Client: A tryptophan on one of the target's strands, with tyrosines nearby, marks the site I am asking about. The target is the cyanophage baseplate Pam3 plug gp18 domain-containing protein: MANTTERTVVRTFDFELSGYPDETFRVVLDSVTYELRFMWNERDDSWFMSLGDVGAQRPTITSKLTCYSDILAPYRYLDNVPDGNLYLWPLGDIRTRAGRFNIGPLKGIQMTYSSLIEDVEEIE

The starting design is a 72-residue minibinder with two helices: NEELAELLAKLKKAKRQAEDYMAEMEEAEEEEGEASEEEEGLYGDIEEFLEWLRSLIKRLERQLEEEEAENQ

Folding the sequences together gives this model.
Amino acid sequence: MANTTERTVVRTFDFELSGYPDETFRVVLDSVTYELRFMWNERDDSWFMSLGDVGAQRPTITSKLTCYSDILAPYRYLDNVPDGNLYLWPLGDIRTRAGRFNIGPLKGIQMTYSSLIEDVEEIE
Amino acid sequence: NEELAELLAKLKKAKRQAEDYMAEMEEAEEEEGEASEEEEGLYGDIEEFLEWLRSLIKRLERQLEEEEAENQ
């Protein structure tokens, strides 16, 4: 017999975007490892992030990074997309935009993932 | 437990900043009547973010309180 409870988990990503125009990181979200690729678009002055399975030839999604919007919400219907919310948000001036050199845990723009999980409690 | 409390403090600070911004924009709108497309978009984004942030803080506070009660 098992009881279930819901728990919120939250994490701020611990990598920093160095400003190189094409960087790839691996993250674990809800026990699944994803590959994130960040590409700087000089014409648009914006980061684009691709998310996909590790080793896949094509990403599952590619999205422009903006503050205050849930980057994953438009793609909830796809397979292999994390179920949680992914937000970028500034620590300082509320009008700060996600720029080339200001994203990271020690920098001005935080990238935070949050999800709701169910804990199963077994009764002996 | 200490890590959750530290994160919660950051989130609460972000909440206060977003609320202050929205209050300032509402006052400016009353005075001028219309915001630019850029200001209108940012306001909407922050409003949506604030809804998420309030919900997250509430859930995290509840989780922290439940853990503290169990330790007594």

How do they meet?

Consultant: That tryptophan is the target's W89, and binder residues L11, A14 and F49 lie against it. The binder's second helix also covers the target's Y68 and Y87 and reaches the strand bearing T8 and V10. All structures and binding outcomes here are computational estimates, and none has been measured.

Client: What happens with K10F/E38R/F49L?

Consultant: It gives a large predicted loss. In the starting design, binder F49 nestles among the target's Y68, Y87 and W89, while K10 and E38 only graze the target. Leucine may fill that aromatic patch poorly, but the mutant has no reliable placement, and the three swaps cannot be separated.

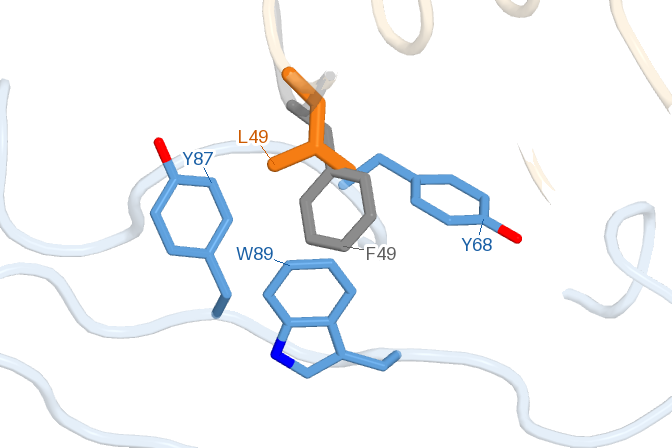
F49L is shown with the old side chain in gray, the new one in orange, and target residues Y68, Y87 and W89 in blue. The close-ups each come from a single predicted structure, whose polar contacts are dashed; the discussion ignores those that don't recur across predictions.

Client: And L11I/D45S/I46A?

Consultant: Binding is predicted to diminish sharply. Binder L11 originally rests on the target's W89, and binder I46 on the target's Y68, which D45 only brushes. Reshaping one hydrophobic side chain and shortening another could loosen the fit against both rings, though there is no trustworthy bound model to confirm it.

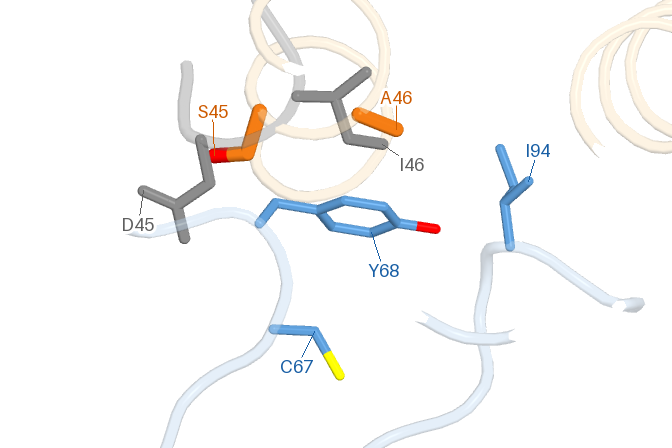
I46A and D45S are shown with target residues C67, Y68 and I94.

Client: What about E39D alone?

Consultant: Predicted binding is essentially unchanged. Neither acid makes a lasting target contact from this spot on the second helix, so the shorter side chain seems to have little to lose. The starting design remains the running best.

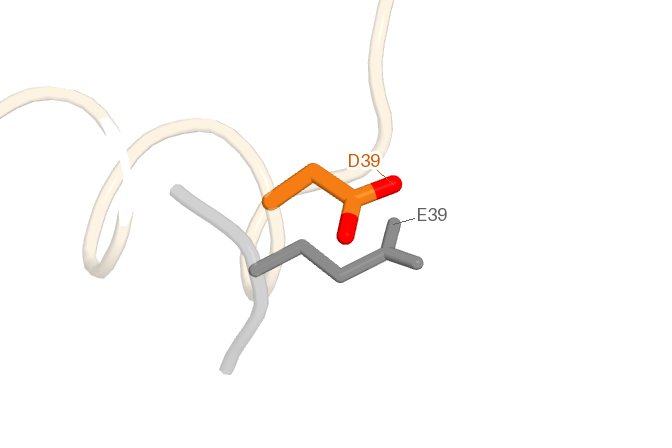
E39D is shown with no target residue near enough to draw.

Client: How does K10V/Q17F/L60S fare?

Consultant: The predicted loss is large. On the first helix, valine now meets the target's W89 and phenylalanine meets its L91 and G92. On the second, serine scarcely reaches the target's T8 and V10, which L60 had covered. Losing that hydrophobic cover may outweigh the new contacts, but this mutant does not isolate it.

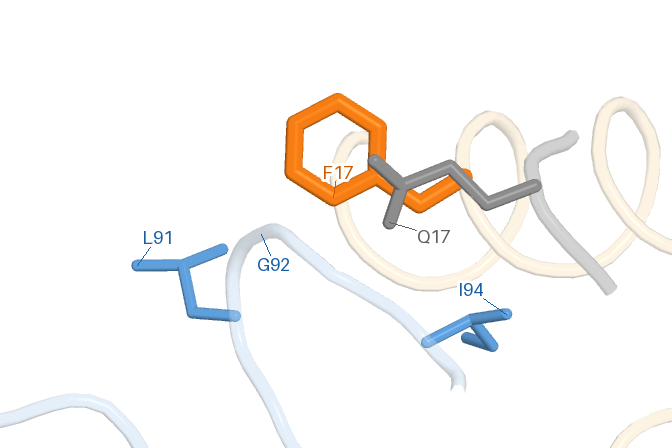
Q17F is shown beside target residues L91, G92 and I94.

Client: What does W52E do?

Consultant: It is predicted to diminish binding greatly. Binder W52, on the second helix, lies across the target's N85 and Y87, whereas glutamate keeps only Y87. As this is a single swap, the likely lesson is that these strand residues suit a broad ring better than a smaller, charged group that is costly to shield from water.

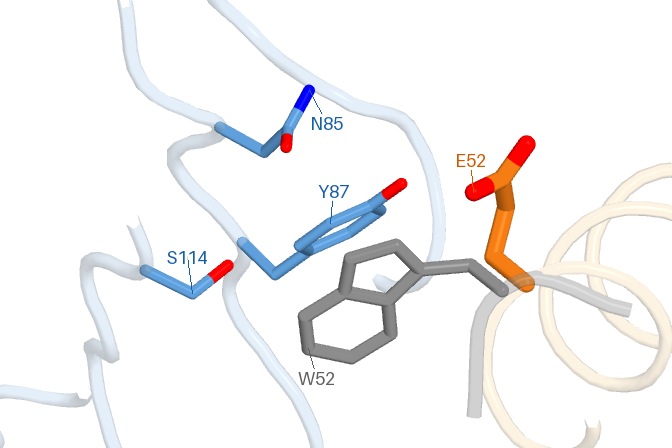
W52E is shown with target residues N85, Y87 and S114.

Client: And D45K/F49M/R59E?

Consultant: A large predicted loss follows, with no dependable bound arrangement. The swaps remove binder F49's ring from the aromatic patch, replace the arginine that hydrogen bonds to the target's T8, and reverse two charges on the second helix. Any of these could contribute.

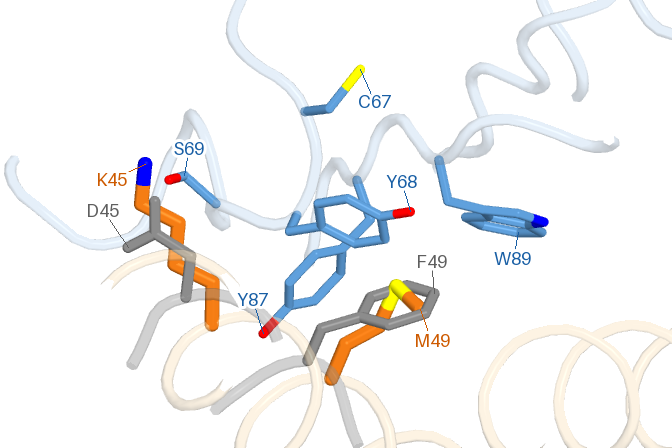
F49M and D45K are shown with target residues including Y68, Y87 and W89.

Client: What comes of A18S?

Consultant: It is predicted to boost binding, and it becomes the running best. Both alanine and serine only skim the target's I94 from the first helix, so the local contacts do not explain the result. Elsewhere, binder K13 and Q17 settle against the target's loop at L91 and G92, binder L7 moves from the target's V10 to T12, and binder Q63 gives up its hydrogen bond to the target's T8 backbone. A subtle reseating of the helices may be responsible.

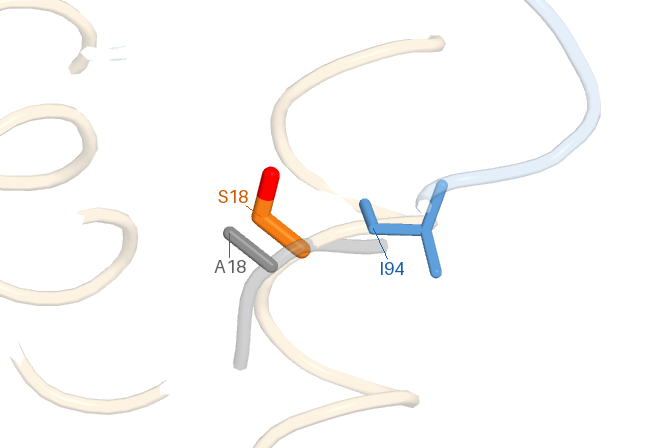
A18S is shown next to target residue I94.

Client: With S18 carried forward, what about A14L/R59Q/L60S?

Consultant: That brings a large predicted loss. Leucine at binder position 14 still meets the target's W89. However, glutamine trades R59's contacts with the target's V10 and L116 for T8, and serine at 60 hardly reaches V10. Binder K10 also loses the hydrogen bonds it makes in the running best to the target's Q110 and P105 backbone. Both mutants containing L60S fare badly, which suggests that V10 needs covering, although both carry other swaps.

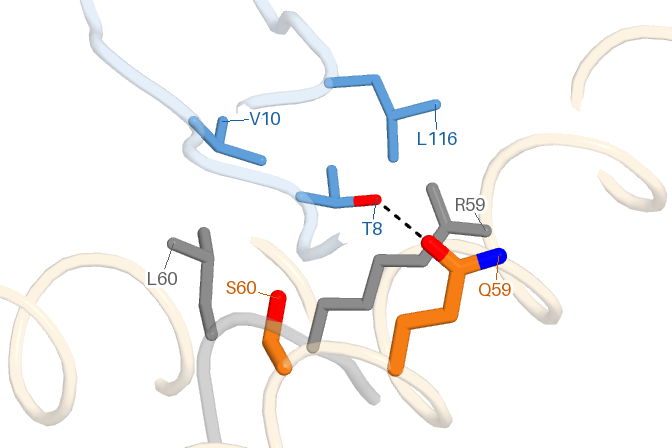
R59Q and L60S are shown with target residues T8, V10 and L116.

Client: How about Q17M/S18A/Y21F?

Consultant: This mutant is predicted to diminish binding. Methionine stays against the target's G92 but cannot reproduce Q17's hydrogen bond to its backbone, while phenylalanine keeps the target's I94 and adds R95. The mutant also undoes A18S, and binder L7 and K13 lose the contacts that came with that swap, so the reversal alone might account for the result.

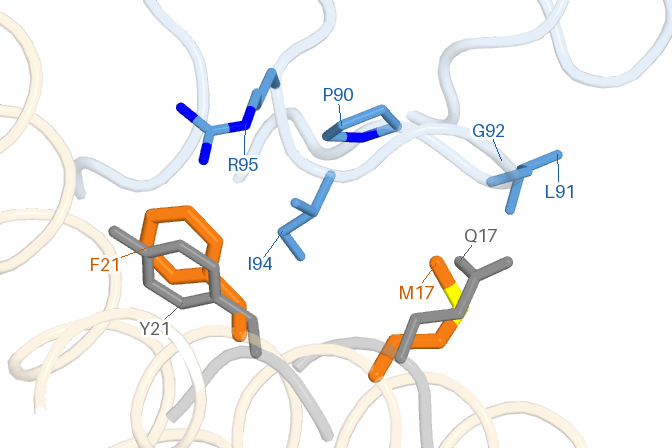
Q17M and Y21F are shown with target residues including G92, I94 and R95.

Client: And Q17L by itself?

Consultant: Predicted binding holds about level, and the running best keeps Q17. Leucine rests on the target's G92 without the hydrogen bond, while binder K13 gains one to the backbone of the target's L91. The glutamine's bond therefore looks dispensable, or at least replaceable.

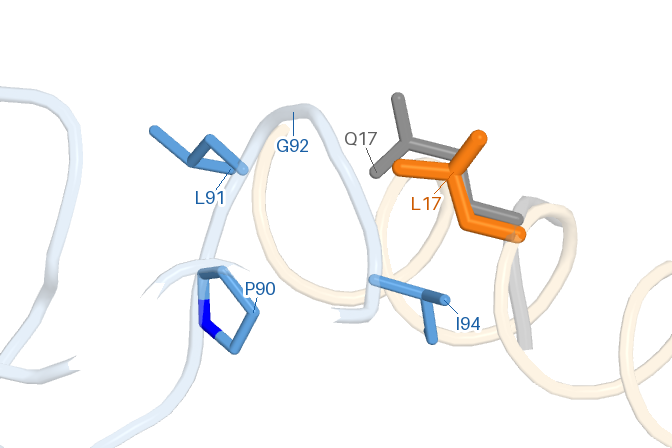
Q17L is shown with target residues P90, L91, G92 and I94.

Client: What is the effect of I46V?

Consultant: It is a predicted loss. In the running best, binder I46 spans the target's Y68 and I94. Valine, one carbon smaller, retains only Y68, so the extra reach seems useful in this setting. Farther along the helix, binder R59 and Q63 also lose contacts with the target's V10.

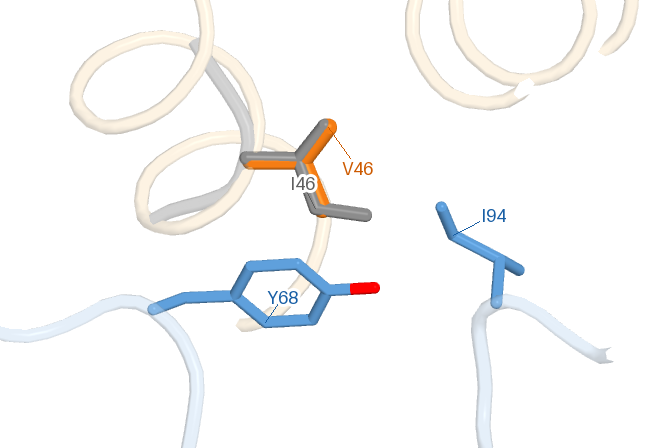
I46V is shown with target residues Y68 and I94.

Client: And I46A, at the same position?

Consultant: Here the predicted loss is large. Alanine lets go of the target's I94 and only grazes Y68. The order of isoleucine, valine and alanine follows side-chain size, which suggests that these target loops reward hydrophobic bulk at this position.

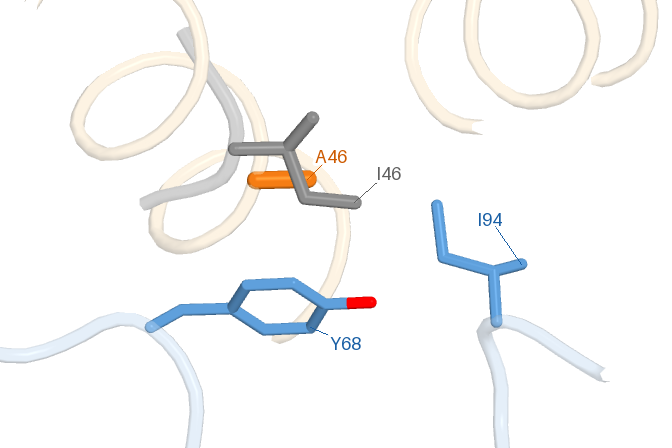
I46A is shown with target residues Y68 and I94.

Client: Where does Q17V/W52L/L60Y land?

Consultant: It is predicted to diminish binding severely, and no convincing complex emerges. The swaps take the tryptophan off the target's N85 and Y87, put a bulkier ring where leucine met its V10, and remove the amide that bonded to its G92. Given W52E, losing the tryptophan is a reasonable suspect, though an unproven one.

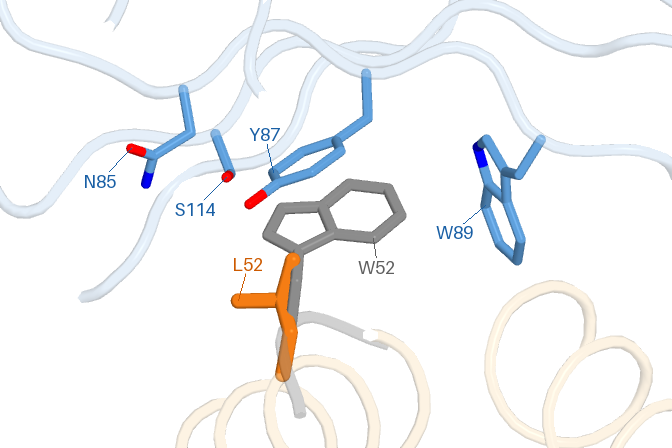
W52L is shown with target residues N85, Y87, W89 and S114.

Client: What about K13N/Q17L/Y21F?

Consultant: The result is a predicted loss. Asparagine largely withdraws from the target's L91, where the longer lysine had lain, while the other two positions stay on the target's G92 and I94. A new salt bridge from binder E39 to the target's R95 does not rescue it. Since Q17L alone is neutral, suspicion falls on K13N, Y21F or the combination.

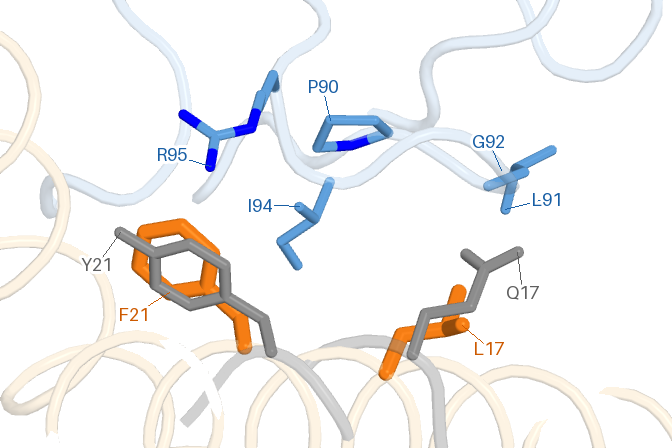
Q17L and Y21F are shown with target residues including L91, G92 and I94.

Client: How does F49K turn out?

Consultant: Binding is predicted to diminish steeply. Lysine touches the target's Y68 and I94 but abandons Y87 and W89, and the binder shifts position, pulling its A14 off that tryptophan too. This single swap supports the idea that the phenylalanine ring anchors the binder in the aromatic patch, and it agrees with the mutants carrying leucine or methionine there.

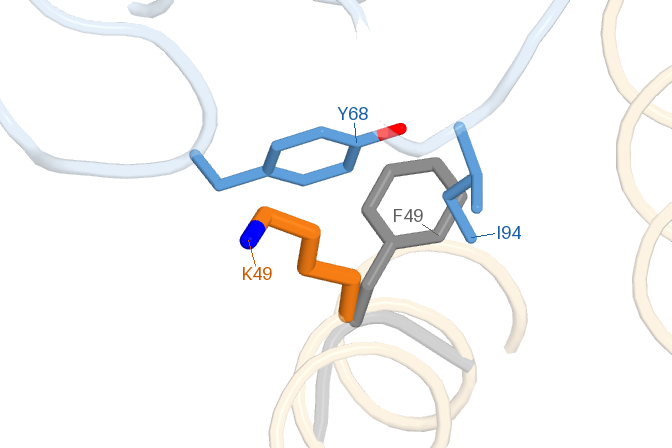
F49K is shown with target residues Y68 and I94, with the old binder overlaid on the new pose.

Client: And E48G?

Consultant: It gives a predicted loss. Binder E48 has no persistent target contact, and glycine only brushes the target's Y87, so direct contacts offer little explanation. Glycine's flexibility may weaken the second helix right beside F49. On the first helix, K13 leaves the target's L91, and Q17 loses its bond to the target's G92.

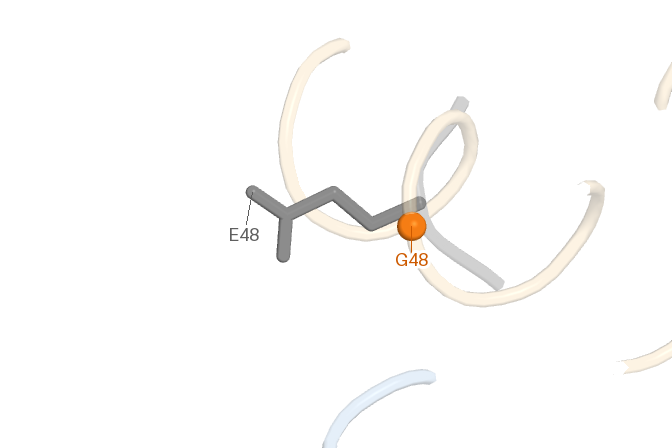
E48G is shown with no target residue close enough to include.

Client: What happens with Q17F/W52M/R59L?

Consultant: The mutant shows a large predicted loss, and its placement is too uncertain to read new contacts. Beforehand, these three binder positions meet the target at G92, at N85 and Y87, and at V10 and L116, respectively. Flexible methionine may be a poor substitute for tryptophan's flat surface, but the other swaps could share the blame.

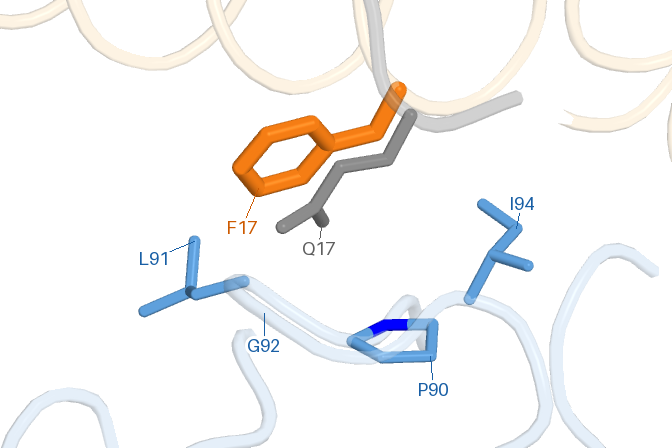
Q17F is shown with target residues P90, L91, G92 and I94.

Client: How about E27R/A35I/I46V?

Consultant: This is a predicted gain, and all three swaps join S18 in the running best. Neither R27 on the binder's first helix nor I35 in its loop holds a target contact, and V46 again keeps the target's Y68 while losing I94. Because I46V alone is a predicted loss, one or both of the other swaps presumably compensate indirectly. Binder E39 gains a salt bridge to the target's R95, which may help, although it also appears in the unfavorable K13N/Q17L/Y21F mutant. Binder E70 comes near the target's E121, a potentially repulsive pairing.

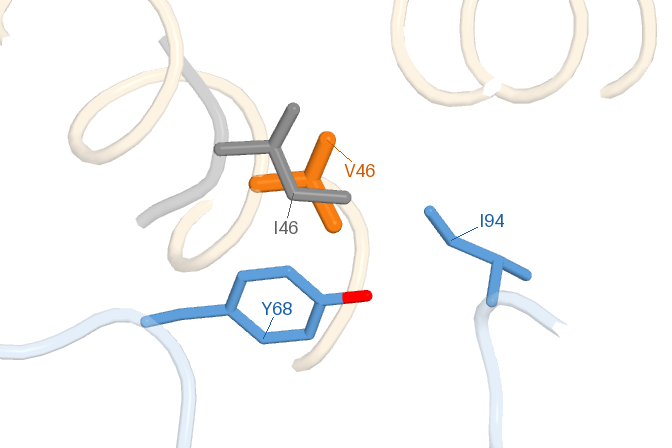
I46V is shown alongside target residues Y68 and I94.

Client: On that background, what does K10I/K13Y/L60F do?

Consultant: It is predicted to diminish binding greatly. Isoleucine keeps the target's W89 but loses L91 and cannot make lysine's hydrogen bonds to the target's Q110 and P105 backbone. Tyrosine still lies on L91, while phenylalanine leaves the target's V10 and merely grazes T8. The whole binder shifts, perhaps because it loses a polar tether on one helix and a well-sized leucine on the other.

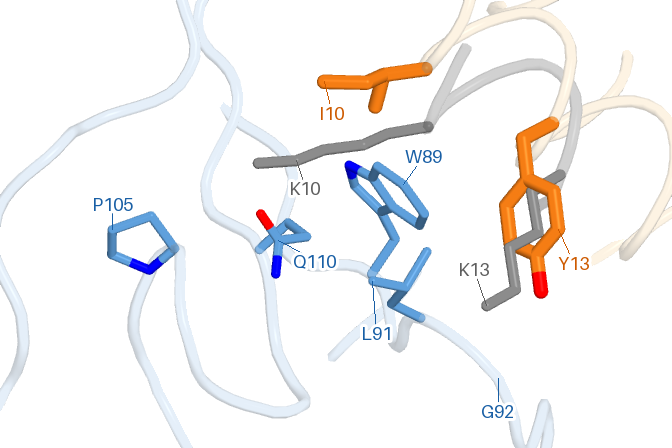
K10I and K13Y are shown with target residues including W89, L91, P105 and Q110.

Client: Which design comes out best overall?

Consultant: It is A18S/E27R/A35I/I46V, which has a large predicted gain over the start and a confidently modelled interface. Its sequence is: NEELAELLAKLKKAKRQSEDYMAEMERAEEEEGEISEEEEGLYGDVEEFLEWLRSLIKRLERQLEEEEAENQ

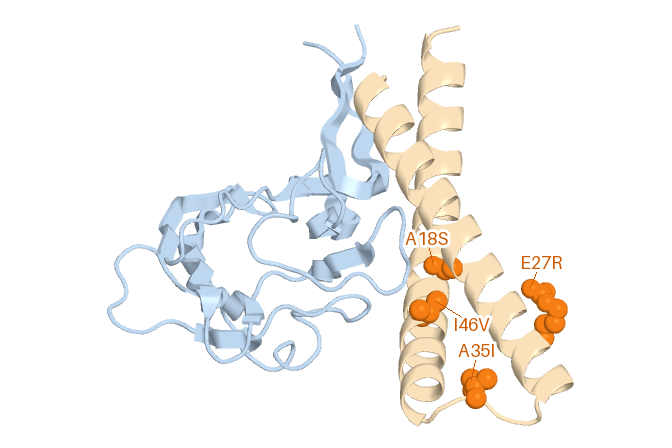
The whole final complex is shown with the target in pale blue, the binder in pale orange, and side chains that differ from the start as orange spheres.

Client: So what does this target want from a binder?

Consultant: The predictions most clearly favor aromatic side chains at the center of the second helix: F49 against the target's Y68, Y87 and W89, and W52 across its N85 and Y87. Binder position 46 needs hydrophobic bulk against Y68. Isoleucine beats valine in a direct comparison, although valine serves alongside R27 and I35.

Around that core, the evidence comes mostly from combined swaps. The favored design has L11 and A14 on the target's W89, K10 hydrogen bonding to the target's P105 and Q110, and R59 and L60 over the target's V10. Binder K13, Q17 and Y21 follow the target's loop from L91 to I94, with leucine tolerated at 17. Serine is favored over alanine at 18 despite little direct contact.

The predictions argue against putting a charge at binder position 49 or 52, cutting 46 down to alanine, or placing glycine at 48 within the helix. Less conclusively, they also discourage replacing K10 with a hydrophobic residue, or L60 with serine or a bulky ring.